Q: The target is the glutaredoxin domain of rice monothiol glutaredoxin-S11: EDRLKALISSAPVMLFMKGTPDAPRCGFSSKVVNALKQAGVSFGAFDILSDEEVRQGLKTYSNWPTFPQLYYKSELIGGCDIVLELEKSGELKSTLSE

The starting antibody Fv, numbered sequentially along each chain, is: VH: QVQLQESGPGLVKPSETLSLTCTVSGFSISGELLHWVRQAPGKGLEWLGVIFHGGRTLYNTPFTSRLTISVDTSKNQFSLKLSSVTAADTAVYYCARLDVDGSLHWGQGTLVTVSS VL: EIVLTQSPDFQSVTPKEKVTITCRASQSIENDLHWYQQKPDQSPKLLIKHASELMSGIPSRFSGSGSGTDFTLTINSLEAEDAATYYCQQGVLILITFGQGTKLEIK

Structure prediction before any mutation:
């Protein structure tokens, strides 16, 4: 959908999450927010609980069944487990910079 | 109809590499979340790993040093290599696709026995 | 990692009885829990997705309930064909985990 593409491209690092960065609504979304903040990465966010069409549409669009979903330059990086793996290996900031 | 079918040698010698291929029909494997799961005789299901977007992989911790999952989109196949096998690696091996609802669509399974 | 713990590991049951199997998650997974039935020499078969959504073709005697960390699979009137091993699976991470399994036998 054109709307999903617009949302994904609205920031270079774009996070689709439950809740907002200041008030996450699930533990997995909270962990990704914390990882991005600790890496010093600026990111846009979208609360998928505010829009059920976006929530369900992104699962099909990206072929990824879970939230949070993190995009870099409109390419899906992954969900919580992928982001935390990149953080553990020290590659999170470099993955989201280049 | 969507199908996943495992193939490969049913017998592998200890210390060698177990190699299996999953052939997929009914959908393109490009961009899919493709998993390997195994089940030792009489035991439960054990997740091995996944390959996904861009050929990236995530492996279950005990297997990170021995496991390689790869994809061949031109053949619509993905594969498993498990090095340095022992009798403990004897199991039925399943390939599976993770659906957008978070559930798995399973292949038929293939028994691999590790024995001298 | 999300650990799923099933109970019981094994149950011997009489036909027509009600059977309850539980799955407890180590942290909240909301309703993203799926149940599978596995008969000998077969691949697992999806019975219930999202804790309570019965899959097409599955008998109505099967039902699922729960959210958060505690989930239940119920077979209201056991049939002989329901003898199998049952597994729960979490759907919140692509790092997949399964419960250890619950084996049902017919007395």
């Amino acid at each position: 959908e054109d709307r999903l593409k617009a949302l994904i491209s609205s920031a270079p690092v774009m996070l689709f999450m439950k809740g907002t960065p200041d008030a996450p609504r699930c533990g997995f979304s909270s962990k990704v927010v914390n990882a991005l903040k600790q890496a010093g990465v600026s990111f846009g966010a979208f609360d998928i609980l505010s829009d059920e069409e976006v929530r369900q549409g992104l699962k099909t669009y990206s072929n990824w069944p879970t939230f949070p979903q993190l995009y870099y330059k409109s390419e899906l990086i992954g969900g919580c487990d992928i982001v935390l793996e990149l953080e553990k290996s020290g590659e999170l900031k470099s993955t989201l910079s280049e | 109809q969507v199908q996943l079918q495992e193939s490969g040698p049913g017998l592998v010698k200890p210390s060698e590499t177990l190699s299996l291929t999953c052939t997929v029909s009914g959908f393109s494997i490009s961009g899919e979340l493709l998993h390997w799961v195994r089940q030792a005789p009489g035991k439960g299901l054990e997740w091995l790993g996944v390959i996904f977007h861009g050929g990236r992989t995530l492996y279950n911790t005990p297997f990170t040093s021995r496991l390689t999952i790869s994809v061949d989109t031109s053949k619509n196949q993905f594969s498993l290599k498990l090095s340095s096998v022992t009798a403990a690696d004897t199991a039925v091996y399943y390939c599976a696709r993770l659906d957008v609802d978070g559930s798995l669509h399973w292949g038929q399974g293939t028994l691999v026995t590790v024995s001298s | 990692e999300i650990v799923l713990t099933q109970s019981p590991d094994f149950q011997s049951v009489t036909p027509k009885e009600k059977v309850t199997i539980t799955c407890r998650a180590s942290q909240s997974i909301e309703n993203d829990l799926h149940w599978y039935q596995q008969k000998p020499d077969q691949s697992p078969k999806l019975l219930i997705k999202h804790a309570s959504e019965l899959m097409s073709g599955i008998p109505s005697r099967f039902s699922g309930s729960g959210s958060g960390t505690d989930f239940t699979l119920t077979i209201n009137s056991l049939e002989a064909e329901d003898a199998a091993t049952y597994y729960c699976q979490q759907g919140v991470l692509i790092l997949i985990t399964f419960g250890q399994g619950t084996k049902l036998e017919i007395k």

A: All structures and binding outcomes here are computed predictions, not experimental measurements.

Q: What does light-chain G91T + L95R do?

A: In CDR-L3, G91 grazes target T66, and the backbone of L95 hydrogen-bonds to target D81. The modelled interface improves, making this the running best. R95 keeps the backbone bond and adds a salt bridge to target E85, while T91 only brushes target P65 and T66. A positive charge beside this acidic helix plausibly helps, though the substitutions are not tested separately.

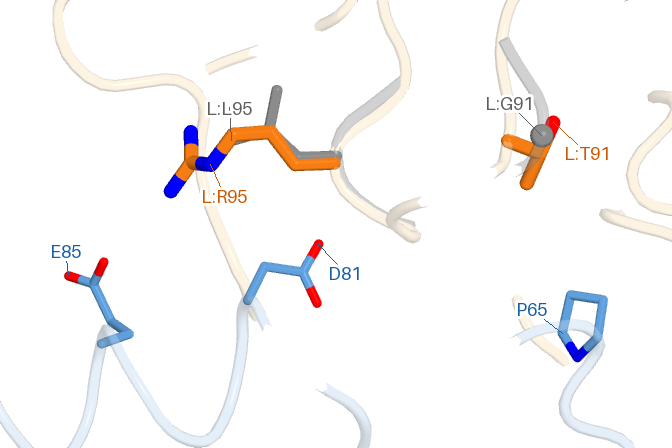
Light-chain G91T + L95R near target P65, D81 and E85, with old side chains gray, new ones orange and target residues blue. In every panel, a dashed line is a polar contact in that particular model; the description keeps to bonds found in a majority of the models.

Q: How about heavy-chain D99F + light-chain L93R?

A: Heavy-chain D99 hardly reaches target P65, while light-chain L93 rests against target F28 and D81. Here the modelled interface deteriorates. R93 keeps that packing and pairs with target D81, but also approaches the positive target K31, and heavy-chain L98 loses target P65. Repulsion and lost packing may outweigh the new salt bridge.

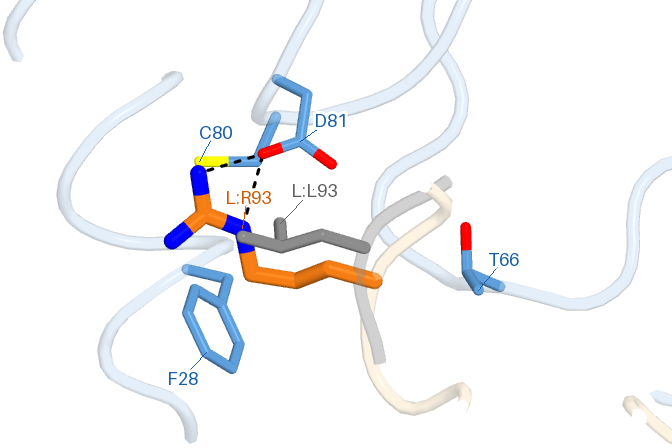
Light-chain L93R beside target F28, T66, C80 and D81.

Q: And heavy-chain H53Q + light-chain L93E?

A: Heavy-chain H53, in CDR-H2, lies against target L76, and light-chain L93 against target F28 and D81. The modelled interface deteriorates sharply. No reliable binding arrangement emerges, so new contacts cannot be read, but a glutamate might be repelled by target D81.

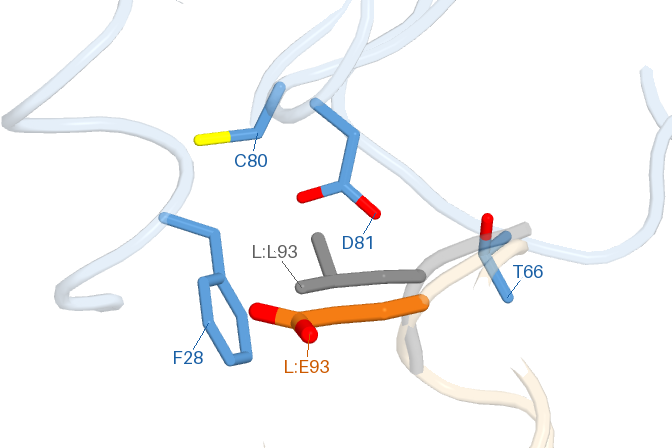
Light-chain L93E with target F28, T66, C80 and D81.

Q: What happens with heavy-chain L58N + G102A?

A: L58 in CDR-H2 contacts target I82 and E85, and G102 in CDR-H3 skims target P65. A large deterioration of the modelled interface follows. N58 hydrogen-bonds to target E85 and A102 meets target P65, but heavy-chain G31, L33 and F52 lose contacts along the target's N63 to P65 loop. The local gains seem to come with a shifted grip.

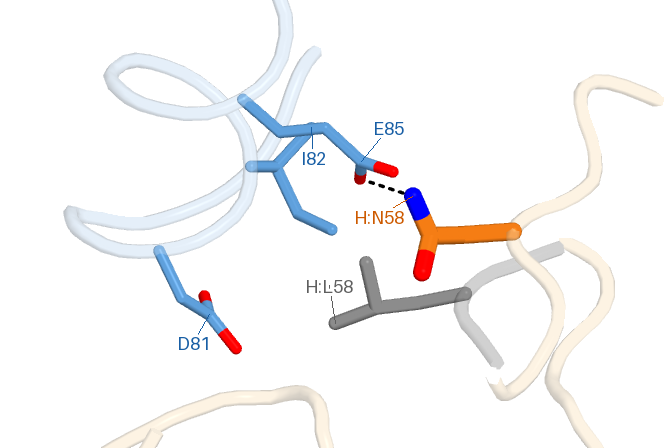
Heavy-chain L58N beside target D81, I82 and E85.

Q: What about light-chain E30Y + I94N?

A: E30 in CDR-L1 forms a salt bridge with target K18. I94 nestles against target W64 and I82, its backbone bonded to target D81. The modelled interface deteriorates greatly, and the antibody's placement becomes uncertain. Removing a charge pair or putting a polar amide on a hydrophobic patch could each be responsible.

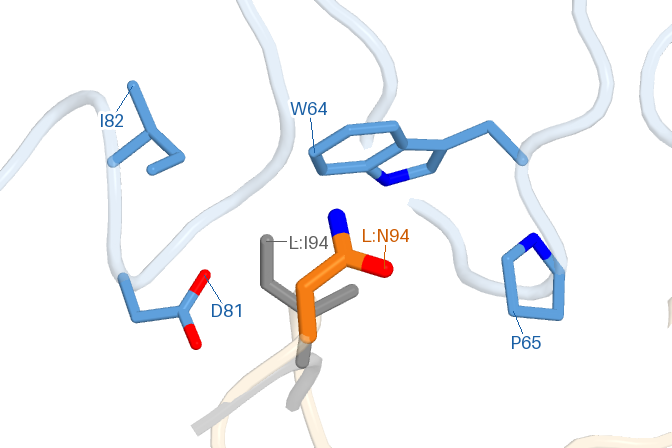
Light-chain I94N, overlaid on the earlier design's pose, with target W64, P65, D81 and I82.

Q: How does heavy-chain L33G + light-chain I94T fare?

A: Heavy-chain L33, in CDR-H1, covers target W64 and P65, and light-chain I94 meets target W64 and I82. This pair makes the modelled interface deteriorate severely. T94 adds hydrogen bonds to target G79 and D81, but G33 merely brushes target N63, and heavy-chain F52 leaves target W64 and I82. The extra bonds apparently cannot replace hydrophobic packing.

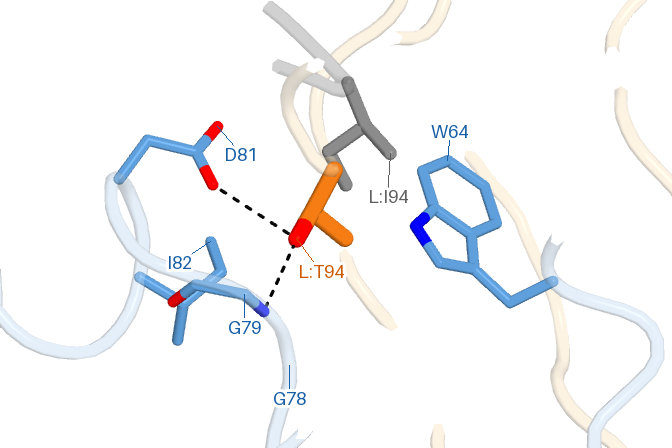
Light-chain I94T among target W64, G79, D81 and I82.

Q: What comes of heavy-chain L33I + L58V?

A: L33 sits on target W64 and P65, and L58 on target I82 and E85. The modelled interface deteriorates by a wide margin. I33 touches target N63 instead, V58 retains only target I82, and heavy-chain F52 again loses its packing. Both new side chains branch close to the backbone, suggesting that shape matters as well as hydrophobicity.

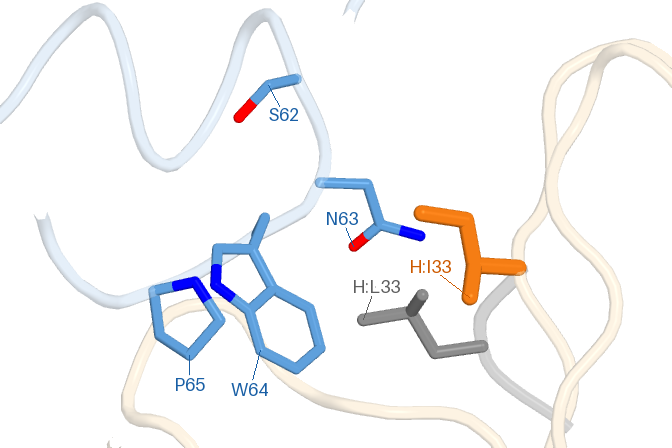
Heavy-chain L33I beside target S62, N63, W64 and P65.

Q: And heavy-chain F52W + light-chain V92Y?

A: Heavy-chain F52, in CDR-H2, presses on target W64 and I82, while light-chain V92 touches target F28. The modelled interface deteriorates steeply. Both larger side chains keep the same partners, so the contacts do not explain the result, though crowding is possible.

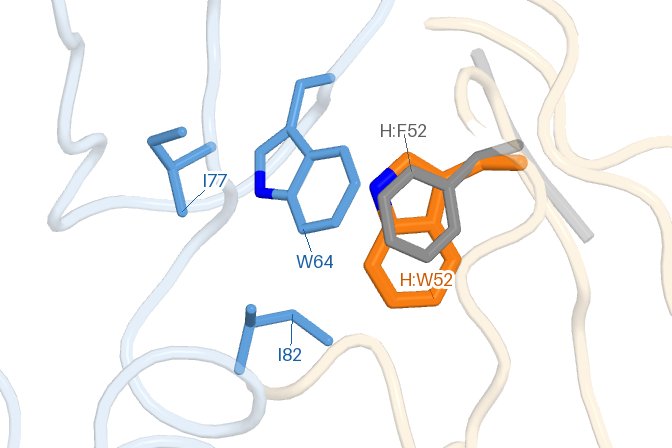
Heavy-chain F52W with target W64, I77 and I82.

Q: What does heavy-chain G102Q + light-chain T91G give?

A: Both old residues lightly touch target P65, and light-chain T91 also grazes target T66. The modelled interface improves, and this becomes the running best. Q102 lies against target P65 and hydrogen-bonds to its backbone, although heavy-chain L98 loses contact there. Glutamine's reach may help, but so may restoring the light-chain glycine.

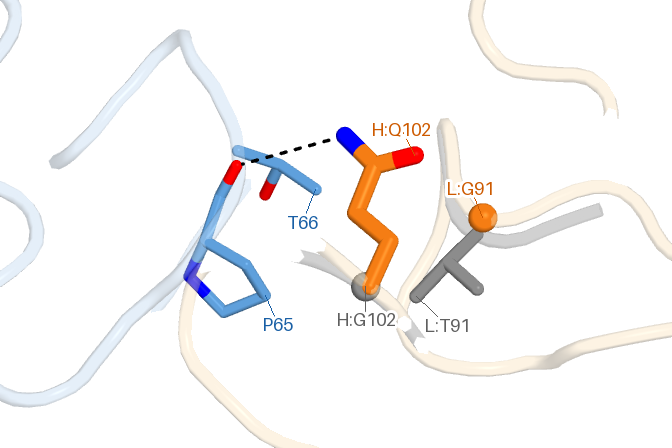
Heavy-chain G102Q + light-chain T91G near target P65 and T66.

Q: How about heavy-chain L33I + light-chain E30A?

A: Heavy-chain L33 spans target W64 and P65, and light-chain E30 pairs with target K18. The result is a major deterioration of the modelled interface. I33 holds only target W64, A30 has no lasting contact, and heavy-chain Q102 loses its hydrogen bond. Poorer loop packing and the missing salt bridge may both contribute.

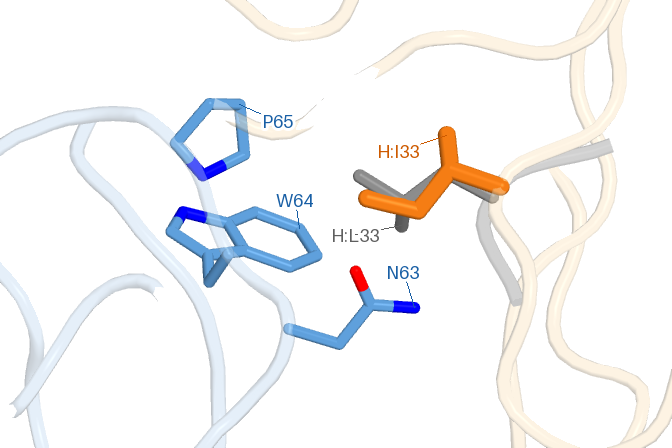
Heavy-chain L33I next to target N63, W64 and P65.

Q: What follows from heavy-chain Q102K + light-chain Q27Y?

A: Heavy-chain Q102 bonds to the backbone of target P65, and light-chain Q27, in CDR-L1, leans on target F28. The modelled interface deteriorates strongly. Y27 contacts target F28 and K31. K102 touches target P65 and T66, but gives up the hydrogen bond and sits near target K59, whose positive charge probably repels it.

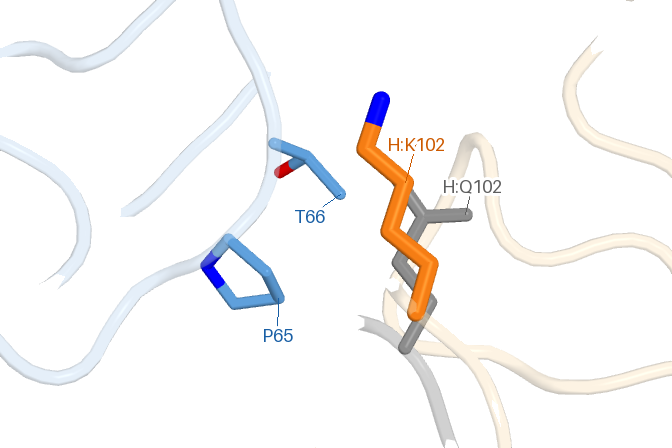
Heavy-chain Q102K beside target P65 and T66.

Q: And heavy-chain L33F + light-chain L93I?

A: The heavy-chain leucine contacts target W64 and P65, the light-chain one target F28 and D81. Without them the modelled interface deteriorates drastically, leaving no dependable pose to inspect. One or both sites may need leucine's particular shape.

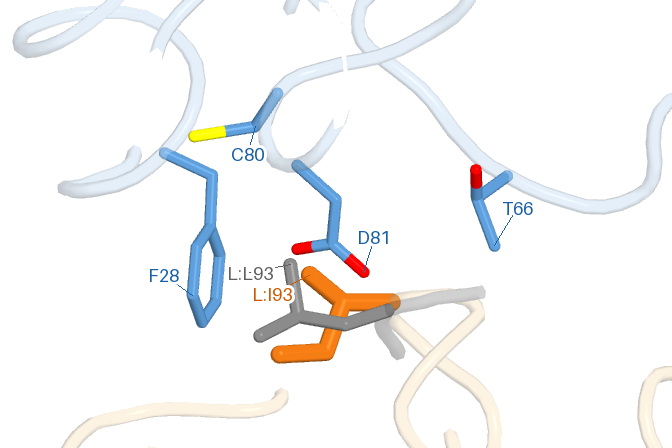
Light-chain L93I with target F28, T66, C80 and D81.

Q: What about heavy-chain S103N + light-chain I96L?

A: Neither S103 in CDR-H3 nor I96 in CDR-L3 steadily touches the target. The modelled interface improves, and both substitutions join the running best. The new residues make no steady contact either, but light-chain Q27 bonds to target K31, light-chain L93 reaches target C80, and heavy-chain L98 regains target P65. Heavy-chain Q102 loses its hydrogen bond. The benefit is probably indirect, through how the loops settle.

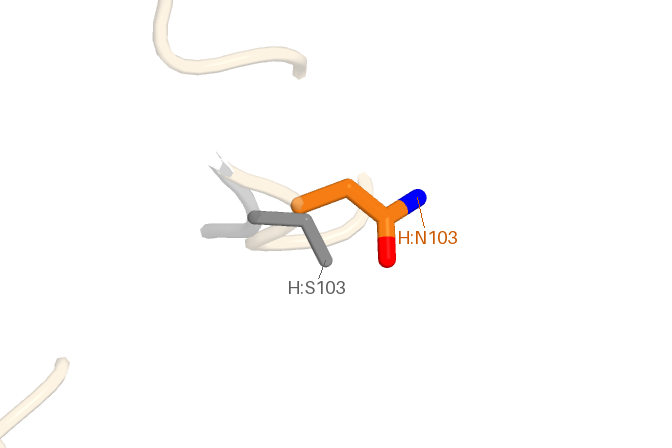
Heavy-chain S103N, with no target residue near enough to draw.

Q: How does heavy-chain E32T + light-chain I94L turn out?

A: Heavy-chain E32 hydrogen-bonds to target N63, and light-chain I94 fits against target W64, P65 and I82. The modelled interface deteriorates. T32 makes no stable contact, and L94 loses target P65 while keeping its other partners. Threonine may be too short, or leucine a poorer fit.

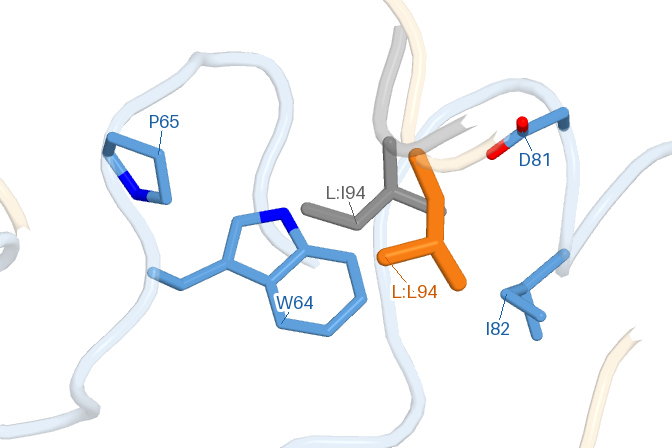
Light-chain I94L among target W64, P65, D81 and I82.

Q: What happens with heavy-chain H53E + R56W?

A: These CDR-H2 residues lie along a target strand, H53 bonding to the backbone of target L76 and R56 to that of target I77. The modelled interface deteriorates heavily. Neither replacement holds a contact, and light-chain I94 loses target I82. Releasing the strand is a likely cause.

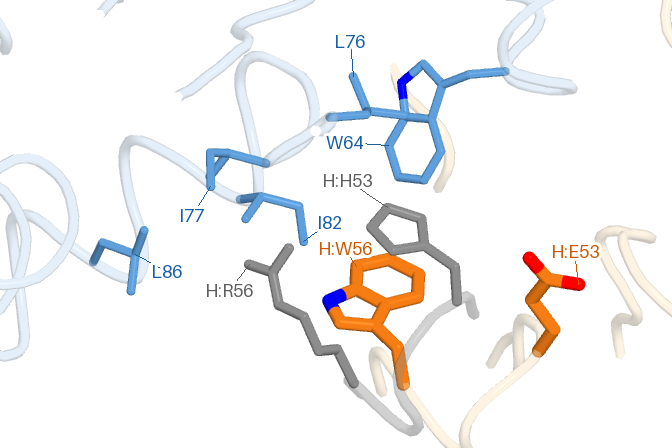
Heavy-chain H53E + R56W with target W64, L76, I77, I82 and L86.

Q: And heavy-chain R56W + L58E?

A: R56 holds target I77, while L58 rests on target D81, I82 and E85. Again the modelled interface deteriorates sharply. W56 finds no steady partner, and E58 keeps target I82 but brings a negative charge close to target E85. Light-chain L93 and I94 also lose some packing. Repulsion may compound the lost strand contact.

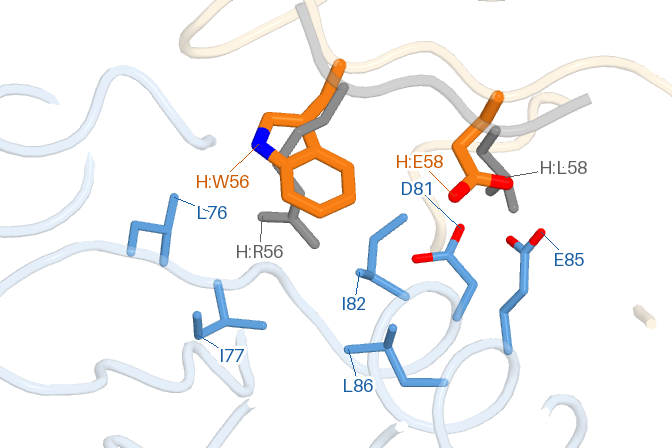
Heavy-chain R56W + L58E near target L76, I77, D81, I82 and E85.

Q: Which design is best overall?

A: It is the one carrying heavy-chain G102Q + S103N and light-chain L95R + I96L. Its modelled interface improves greatly on the start and is predicted with confidence. Its sequence is: VH: QVQLQESGPGLVKPSETLSLTCTVSGFSISGELLHWVRQAPGKGLEWLGVIFHGGRTLYNTPFTSRLTISVDTSKNQFSLKLSSVTAADTAVYYCARLDVDQNLHWGQGTLVTVSS VL: EIVLTQSPDFQSVTPKEKVTITCRASQSIENDLHWYQQKPDQSPKLLIKHASELMSGIPSRFSGSGSGTDFTLTINSLEAEDAATYYCQQGVLIRLTFGQGTKLEIK

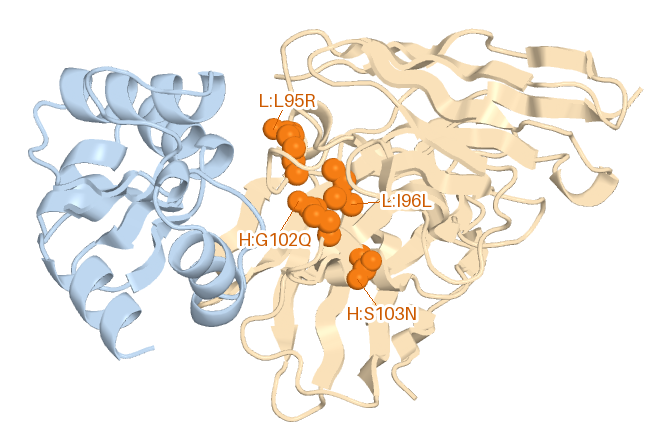
The whole final complex, with the target pale blue, the binder pale orange and side chains that differ from the start as orange spheres.

Q: What does this target want from a binder?

A: The predictions favor closely fitted hydrophobic side chains over target W64, P65 and I82: leucines at heavy-chain 33 and 58, phenylalanine at heavy-chain 52 and isoleucine at light-chain 94. Light-chain V92 and L93 cover target F28.

Around that core, they favor polar partners: light-chain E30 for target K18, heavy-chain E32 for target N63, heavy-chain H53 and R56 for the backbone of target L76 and I77, and an uncharged heavy-chain Q102 by target P65. Light-chain R95 appears to suit the acidic helix, though only its backbone bond to target D81 persists in the best design.

They disfavor positive charge near target K31 or K59, negative charge near target D81 or E85, and making the core side chains polar, bulkier or differently branched. Since the substitutions come in pairs, each single-position preference remains an inference.